Shaping a nanobody against a Blautia phage head-tail connector protein

This site poses a problem of mixed chemistry. It is largely helical, with acidic side chains lying right beside exposed hydrophobic ones, so a binder has to cover greasy surface without stranding a neighboring carboxylate away from water. The target is a phage head-tail connector protein from Blautia, and the binder is a nanobody, numbered sequentially along its chain. All structures and binding changes here are a model's predictions, and none has been observed experimentally.

Target sequence: MAYTETDLEITVDWLKDMLREKSSVADTEIRDLIESCVLELKIAGVQGKLTDPLYRQAVKLYAKAHFGYDSDSEKFLKAFQNLRDSMALSGEYGGGASGL

Starting nanobody: QVQLQESGGGLVQAGGSLRLSCAASGSTSGINVMGWYRQAPGKEREFVAGINSGGRAGYADSVKGRFTISRDNDTVYLQMNSLKPEDTAVYYCAATVLGGSRRGVIRVYWGQGTQVTVSS

This is the structural model for those sequences.
């Protein structure tokens, strides 16, 4: 369980500020982006919360890759993938072999 | 647009098994990740299992070793073994779709849910 509805709303507002997006019309797209990112992280075996700074960095990179109008979208996607994979191998954020 | 239809829920005794199915239809070519969430009464929705287009699967700690997610094109399955009363919930299928736009619009679609009830 990575987040509550409140955490999601806070993260939407944070991403809007970071992406310089002021319109409430984008809120649904940004919510879907966050949920898609969280799903990708969980599939990779990454644990964490939307309040955790490194987890938020992963969400930020994902958001810049998919939402922003930045010409560096592919660089952000690669950075997200590298961070995701590094977190998955870490003791703090990785799922580990617990339960074997 | 994508439509998700769950099936396979029901009533089962503790220790039993169920297999959930979720079929995606509509504009499914952009589906990237499919997965299962569940929500028990009075609790927040929680992740159960997910699988990407390459077949990589991930699980919540509470279901590891008991549940198996698999995918055949645009249909995802959840095999649930060794069921416990704590697994009682409405199970929702979810699919992430990558848009074809230059900025890569992402959409998340949800099914209507299927009830799983595990009696002691």
């Amino acid at each position: 369980m990575a987040y509550t509805e409140t955490d999601l709303e806070i993260t939407v507002d944070w991403l809007k500020d970071m992406l310089r997006e002021k319109s409430s019309v984008a809120d649904t797209e940004i919510r879907d982006l966050i949920e898609s990112c969280v799903l990708e992280l969980k599939i990779a075996g990454v644990q964490g919360k939307l309040t955790d700074p490194l987890y938020r960095q992963a969400v930020k990179l994902y958001a810049k890759a998919h939402f922003g109008y930045d010409s560096d979208s592919e660089k952000f996607l690669k950075a997200f993938q590298n961070l995701r994979d590094s977190m998955a191998l870490s003791g703090e954020y990785g799922g580990g072999a617990s339960g074997l | 647009q994508v439509q998700l239809q769950e099936s396979g829920g029901g009533l089962v005794q503790a220790g039993g098994s169920l297999r959930l199915s979720c079929a995606a239809s509509g504009s499914t070519s952009g589906i990237n990740v499919m997965g299962w969430y569940r929500q028990a009464p009075g609790k927040e929705r929680e992740f159960v299992a997910g699988i990407n287009s390459g077949g990589r699967a991930g699980y919540a700690d509470s279901v590891k070793g008991r549940f198996t997610i698999s995918r055949d094109n645009d249909t995802v399955y959840l095999q649930m073994n060794s069921l416990k009363p704590e697994d009682t919930a409405v199970y929702y299928c979810a699919a992430t779709v990558l848009g074809g736009s230059r900025r890569g619009v992402i959409r998340v679609y949800w099914g209507q849910g299927t009830q799983v009830t595990v009696s002691s």

At the outset, the nanobody's V33 in CDR1, framework F47 and R56 in CDR2 cover a target patch made of L39, K42, I43 and A44. CDR3 lies along the target's E29, D32 and S36 and reaches Y62 and H66. Each round mutates the baseline, meaning the best design so far.

Round 1 is V105→K, in CDR3, and the variant's predicted grip on the target is tighter than before. The valine rested against the target's E29, whereas the lysine only grazes H66. No salt bridge appears for it, so the contacts do not explain the gain, though a positive charge plausibly suits these acidic surroundings. K105 joins the baseline.

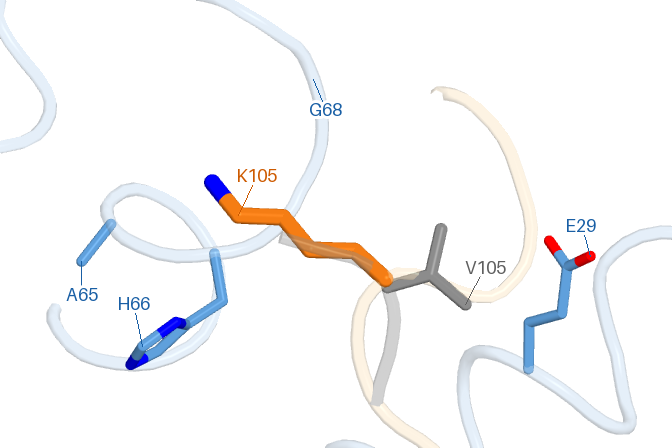
V105→K near target E29, H66 and G68, with the old side chain gray, the new one orange and target residues blue. Here and below, any dashes link polar atoms that lie close in one sampled model; the text follows the consensus of the predictions, so the two can differ.

Round 2, L98→N + V108→F, both in CDR3, gives a stronger predicted binder than the baseline. Position 98 goes from no lasting contact to brushing the target's Y62. F108 keeps the valine's backbone hydrogen bond to target D32 and its packing against D32 and S36, and extends to E35 and L39. The ring's wider coverage of the helix is the likelier cause, but this round cannot separate the mutations. Both are carried forward.

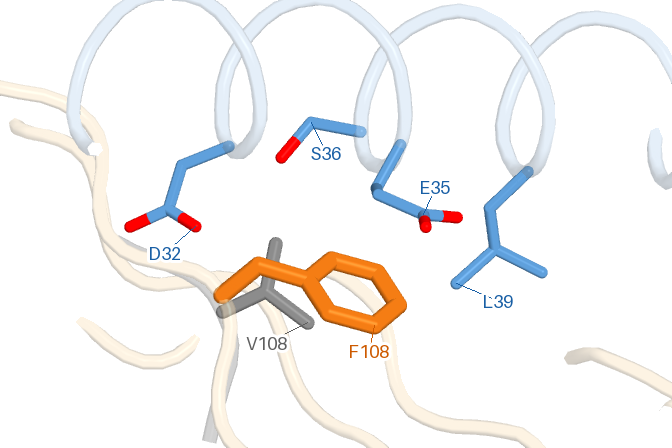
V108→F beside target D32, E35, S36 and L39.

Round 3 brings V33→S, in CDR1, a predicted improvement on the baseline. The valine pressed against target L39, E40 and I43. Serine still touches L39 and hydrogen-bonds to E40, although the nanobody's Y37 loses its contact with L39. A smaller, polar group probably sits more comfortably beside that carboxylate than a branched hydrocarbon does. S33 is kept.

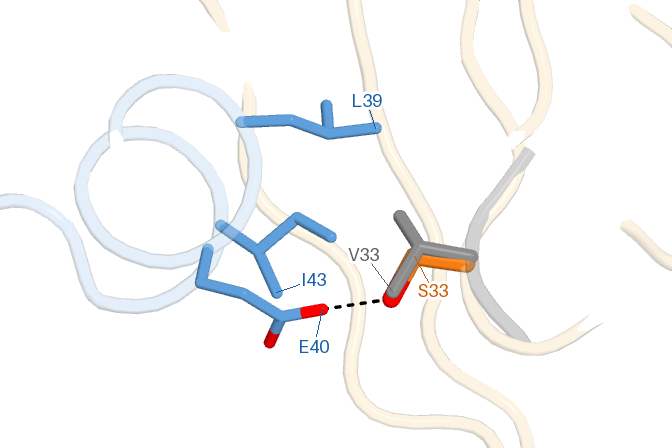
V33→S beside target L39, E40 and I43.

In round 4, with N52→G in CDR2, the nanobody is expected to bind about as well as the baseline. The asparagine lay against the target's I43, which glycine hardly reaches. That contact seems to be worth little, and the baseline stays as it is.

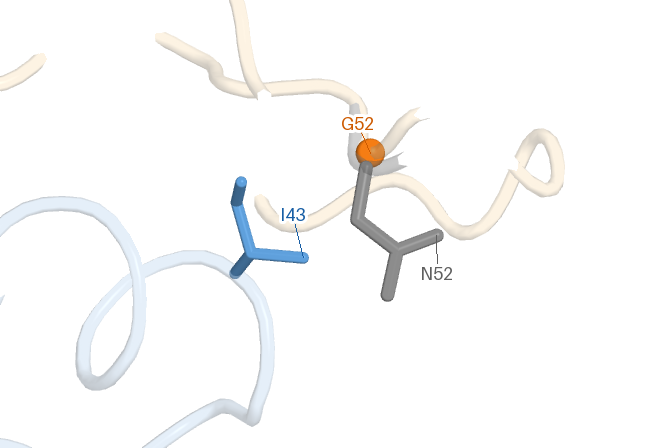
N52→G next to target I43.

The round 5 variant, G50→V in CDR2, looks like a worse binder in the model. Glycine only skimmed target L39 and I43, and valine meets both, as well as the nanobody's Y37 regaining L39. But the nanobody's S33 loses both L39 and its hydrogen bond to E40, while R56 shifts its hydrogen bond from the target backbone at A44 to I43. I read this as added bulk disturbing a close fit, even though the chemistry matches. Glycine stays.

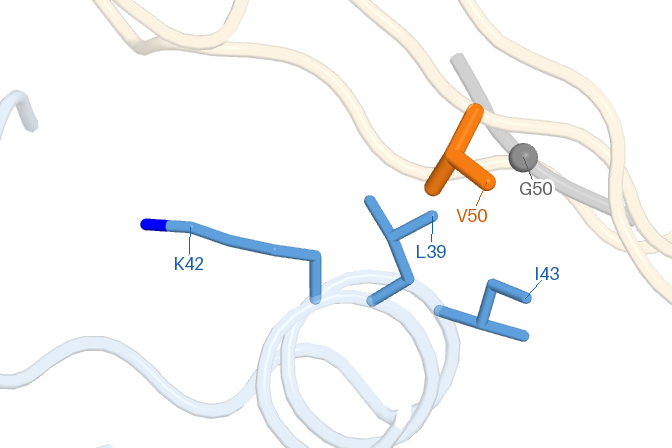
G50→V facing target L39, K42 and I43.

In round 6, F108→N is predicted to weaken binding. Asparagine still lies against target D32 and E35 and makes a hydrogen bond to E35, but it gives up S36, L39 and the backbone hydrogen bond to D32. One new polar link apparently cannot replace a broad ring laid along the helix, so F108 remains.

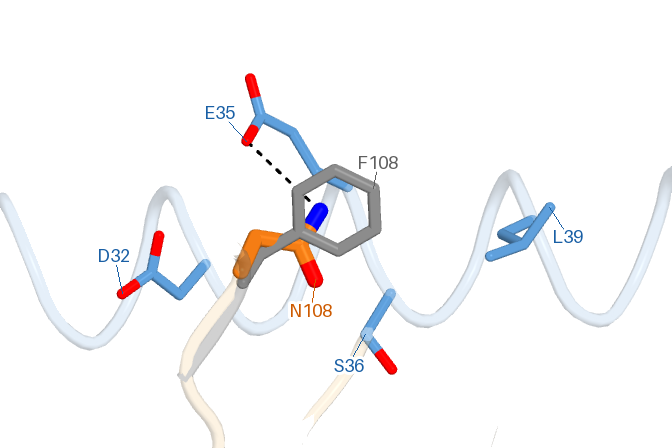
F108→N beside target D32, E35, S36 and L39.

Round 7 is M34→F, in CDR1, and the computed grip is essentially no tighter or looser than before. Methionine has only a marginal contact with target L39, and phenylalanine is just as marginal with L39 and I43. This side chain probably points mostly into the nanobody itself, and the mutation is not kept.

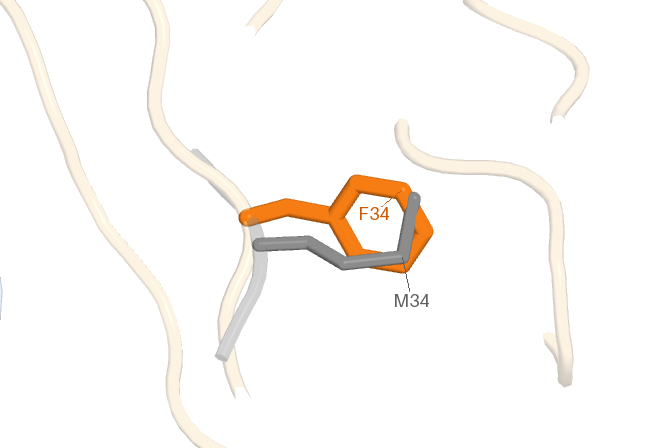
M34→F, with no target residue near enough to be drawn.

Round 8, N52→F, gives a predicted binder about as effective as the baseline. The ring adds target E40 to the existing I43 contact. Elsewhere, the nanobody's Y37 gains L39, its D61 hydrogen-bonds to the backbone of target G96, and its T96 to target S36. Against that, S33 loses L39 and E40, and R56 comes off I43. These gains and losses may cancel, and N52 stays.

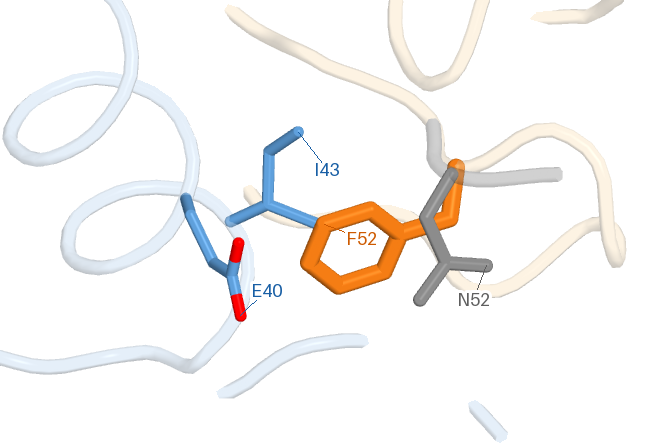
N52→F beside target E40 and I43.

Round 9 pairs S33→A + R56→T, with no real predicted change from the baseline. Alanine keeps target L39 but cannot hydrogen-bond to E40. Threonine keeps I43 but loses arginine's packing and backbone hydrogen bond at target A44. Unless the mutations offset each other, neither bond is essential, which suggests that serine's advantage over valine owes much to its small size. The baseline is unchanged.

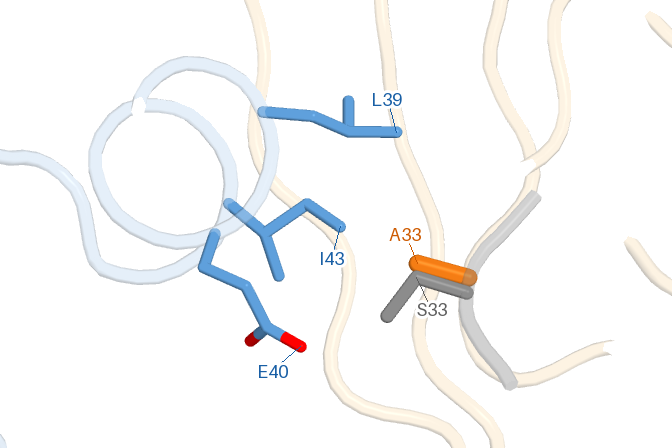
S33→A beside target L39, E40 and I43.

With S33→R in round 10, the nanobody is expected to bind far more loosely. Serine fitted against target L39 and E40, but the arginine variant yields no reliable docked arrangement, so there are no new contacts to read. Pairing with E40 might seem attractive on charge alone, but there is probably no room for so long a side chain. S33 stays.

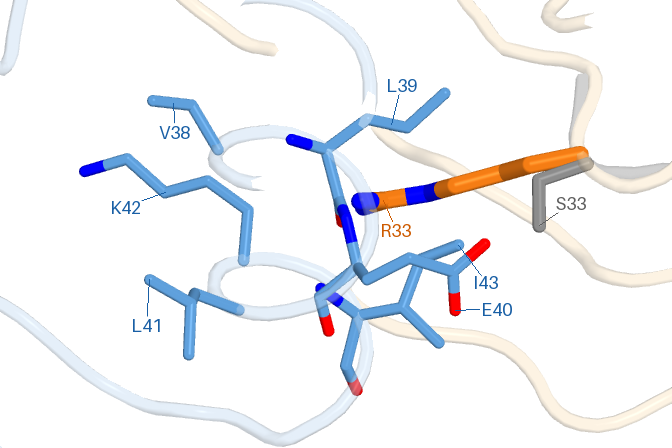
S33→R, with the variant laid onto the earlier design's pose, among target residues including L39, E40 and I43.

The round 11 variant, G50→D, looks like a far worse binder in the model. Here too the complex cannot be placed with any confidence. Where glycine lay lightly over target L39 and I43, aspartate would presumably add bulk and bury a charge against hydrocarbon. It is discarded.

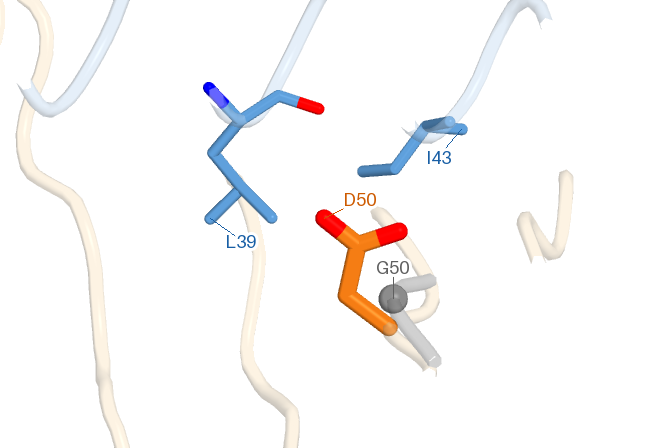
G50→D, with the variant laid onto the earlier design's pose, facing target L39 and I43.

In round 12, R102→S + R107→M, both in CDR3, is predicted to leave binding about the same. The nanobody's R102 formed a salt bridge with target E74, and R107 another with D32. Serine makes no persistent contact, and methionine only brushes D32 and S36. Exposed salt bridges often earn little because water competes for both partners, which may be the case here. Neither mutation is kept.

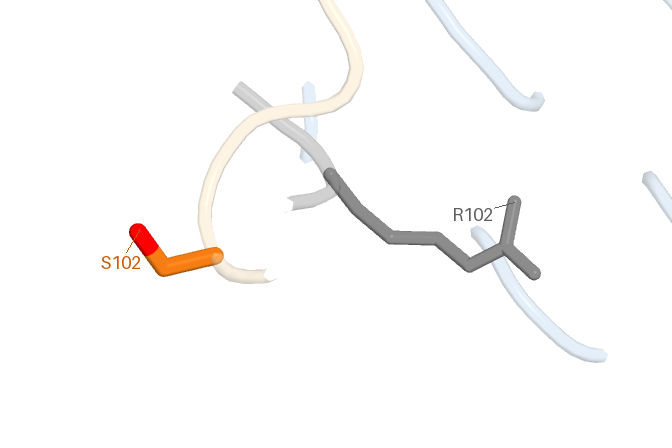
R102→S, with the old binder laid onto the new pose and no target residue near enough to be drawn.

Round 13 combines G50→E + N52→P + R107→L, and the predicted grip is far looser than before. With no trustworthy pose, we cannot follow what becomes of the old contacts with target L39, I43 and D32. Glutamate at 50 is my main suspect, since aspartate there was so damaging alone, but proline could also distort CDR2, and the leucine is not tested separately. The baseline stands.

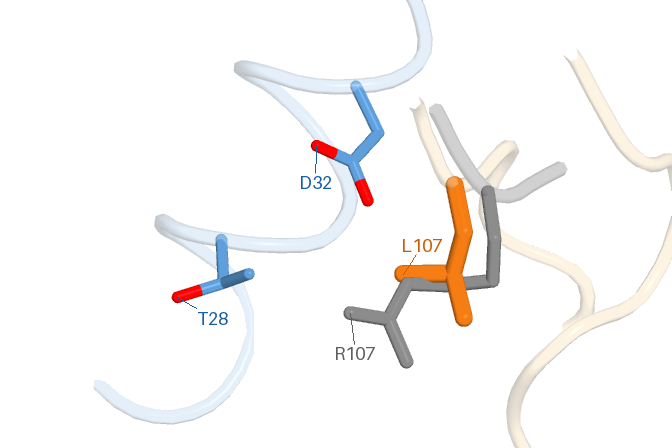
R107→L, with the variant laid onto the earlier design's pose, near target T28 and D32.

Round 14, S33→E + G58→P + G104→D, gives a weaker predicted binder. E33 touches target L39, E40 and I43, but replaces the hydrogen bond to E40 with two negative charges close together. P58, in CDR2, settles against K42 and I43, which glycine only skimmed, while D104 in CDR3 loses glycine's faint contacts with E29, H66 and G68. The nanobody's K105 gains a salt bridge to E29 and R56 a hydrogen bond to the I43 backbone, but F47 loses L39. Repulsion from this acidic surface is a reasonable guess, though no single mutation can be blamed. None is kept.

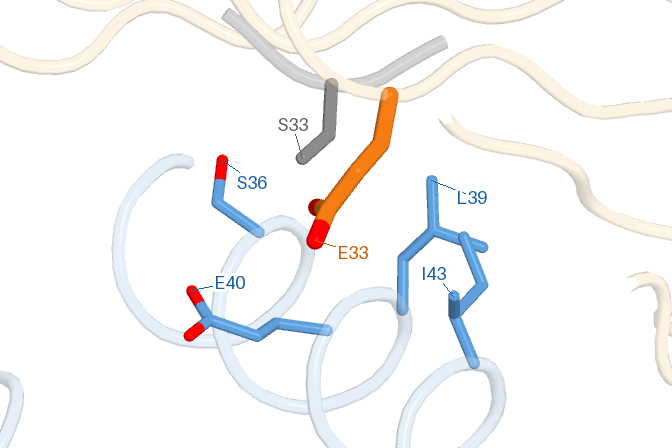
S33→E beside target S36, L39, E40 and I43.

Round 15 brings R56→K + G99→F + R107→K, a predicted improvement on the baseline. K56 stays against target I43 and A44 without arginine's backbone hydrogen bond. Position 99, in CDR3, has no lasting target contact before or after, and K107 trades the D32 salt bridge for a light touch on D32 and S36. The gains lie elsewhere: the nanobody's framework K64 meets target L100, and its T96 hydrogen-bonds to S36. The mutated residues' own contacts do not explain the result, which may reflect a small resettling of the interface. All three are carried forward.

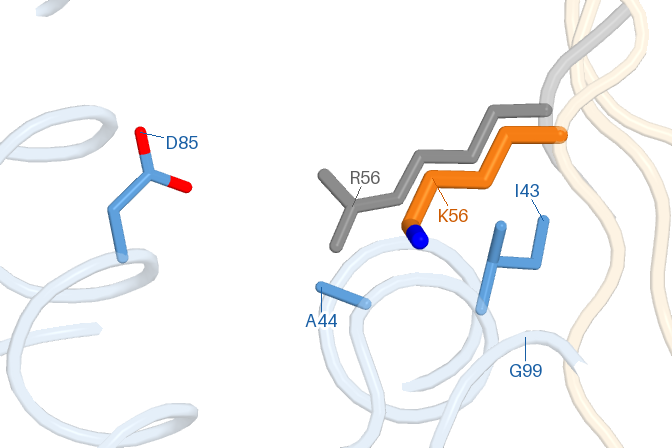
R56→K near the target's I43, A44, D85 and G99.

With K105→Y + F108→V in round 16, the nanobody is expected to bind more loosely. Tyrosine lies against target H66, as the lysine by now does. Valine keeps the backbone hydrogen bond to D32 and contact with D32 and S36, but no longer reaches E35 or L39. The nanobody's N32 gains a hydrogen bond to E40, while the new K64 and T96 interactions disappear, along with a salt bridge from its R103 to target E29. Losing the ring fits round 6, though losing the charge at 105 may also matter. The baseline is retained.

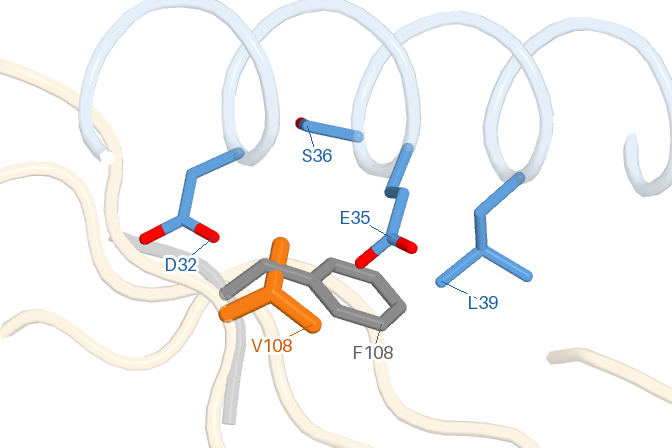
F108→V beside target D32, E35, S36 and L39.

The best design overall is therefore the round 15 variant, V33→S + R56→K + L98→N + G99→F + V105→K + R107→K + V108→F. It is predicted to bind far better than the starting nanobody, with a confidently modelled interface.

Final nanobody: QVQLQESGGGLVQAGGSLRLSCAASGSTSGINSMGWYRQAPGKEREFVAGINSGGKAGYADSVKGRFTISRDNDTVYLQMNSLKPEDTAVYYCAATVNFGSRRGKIKFYWGQGTQVTVSS

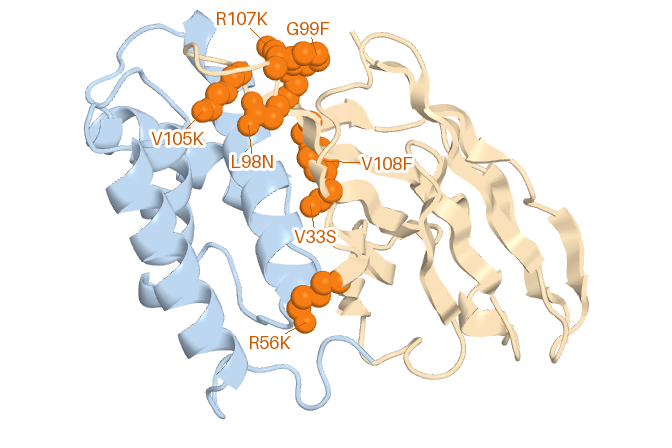
The whole final complex, with the target pale blue, the binder pale orange and side chains that differ from the start shown as orange spheres.

For this target, the predictions favor a close fit over L39 and I43, with a small residue such as serine at nanobody position 33 and glycine at 50. F47, N52 and K56 complete the cover of this patch, and position 52 tolerates both glycine and phenylalanine. They also favor a broad hydrophobic side chain, here phenylalanine, at 108, spanning the target helix from D32 to L39 while its backbone bonds to D32.

The rest of CDR3 carries the other end of the modelled interface. T96 bonds to target S36, R103 pairs with E21 and E29, the G104 backbone bonds to E29, I106 lies against L33 and H66, and lysine is preferred to valine at 105, beside H66. The salt bridges from 102 and 107 appear dispensable. What the predictions advise against is a long, charged side chain at 33, bulk and especially an acid at 50, and shrinking the ring at 108.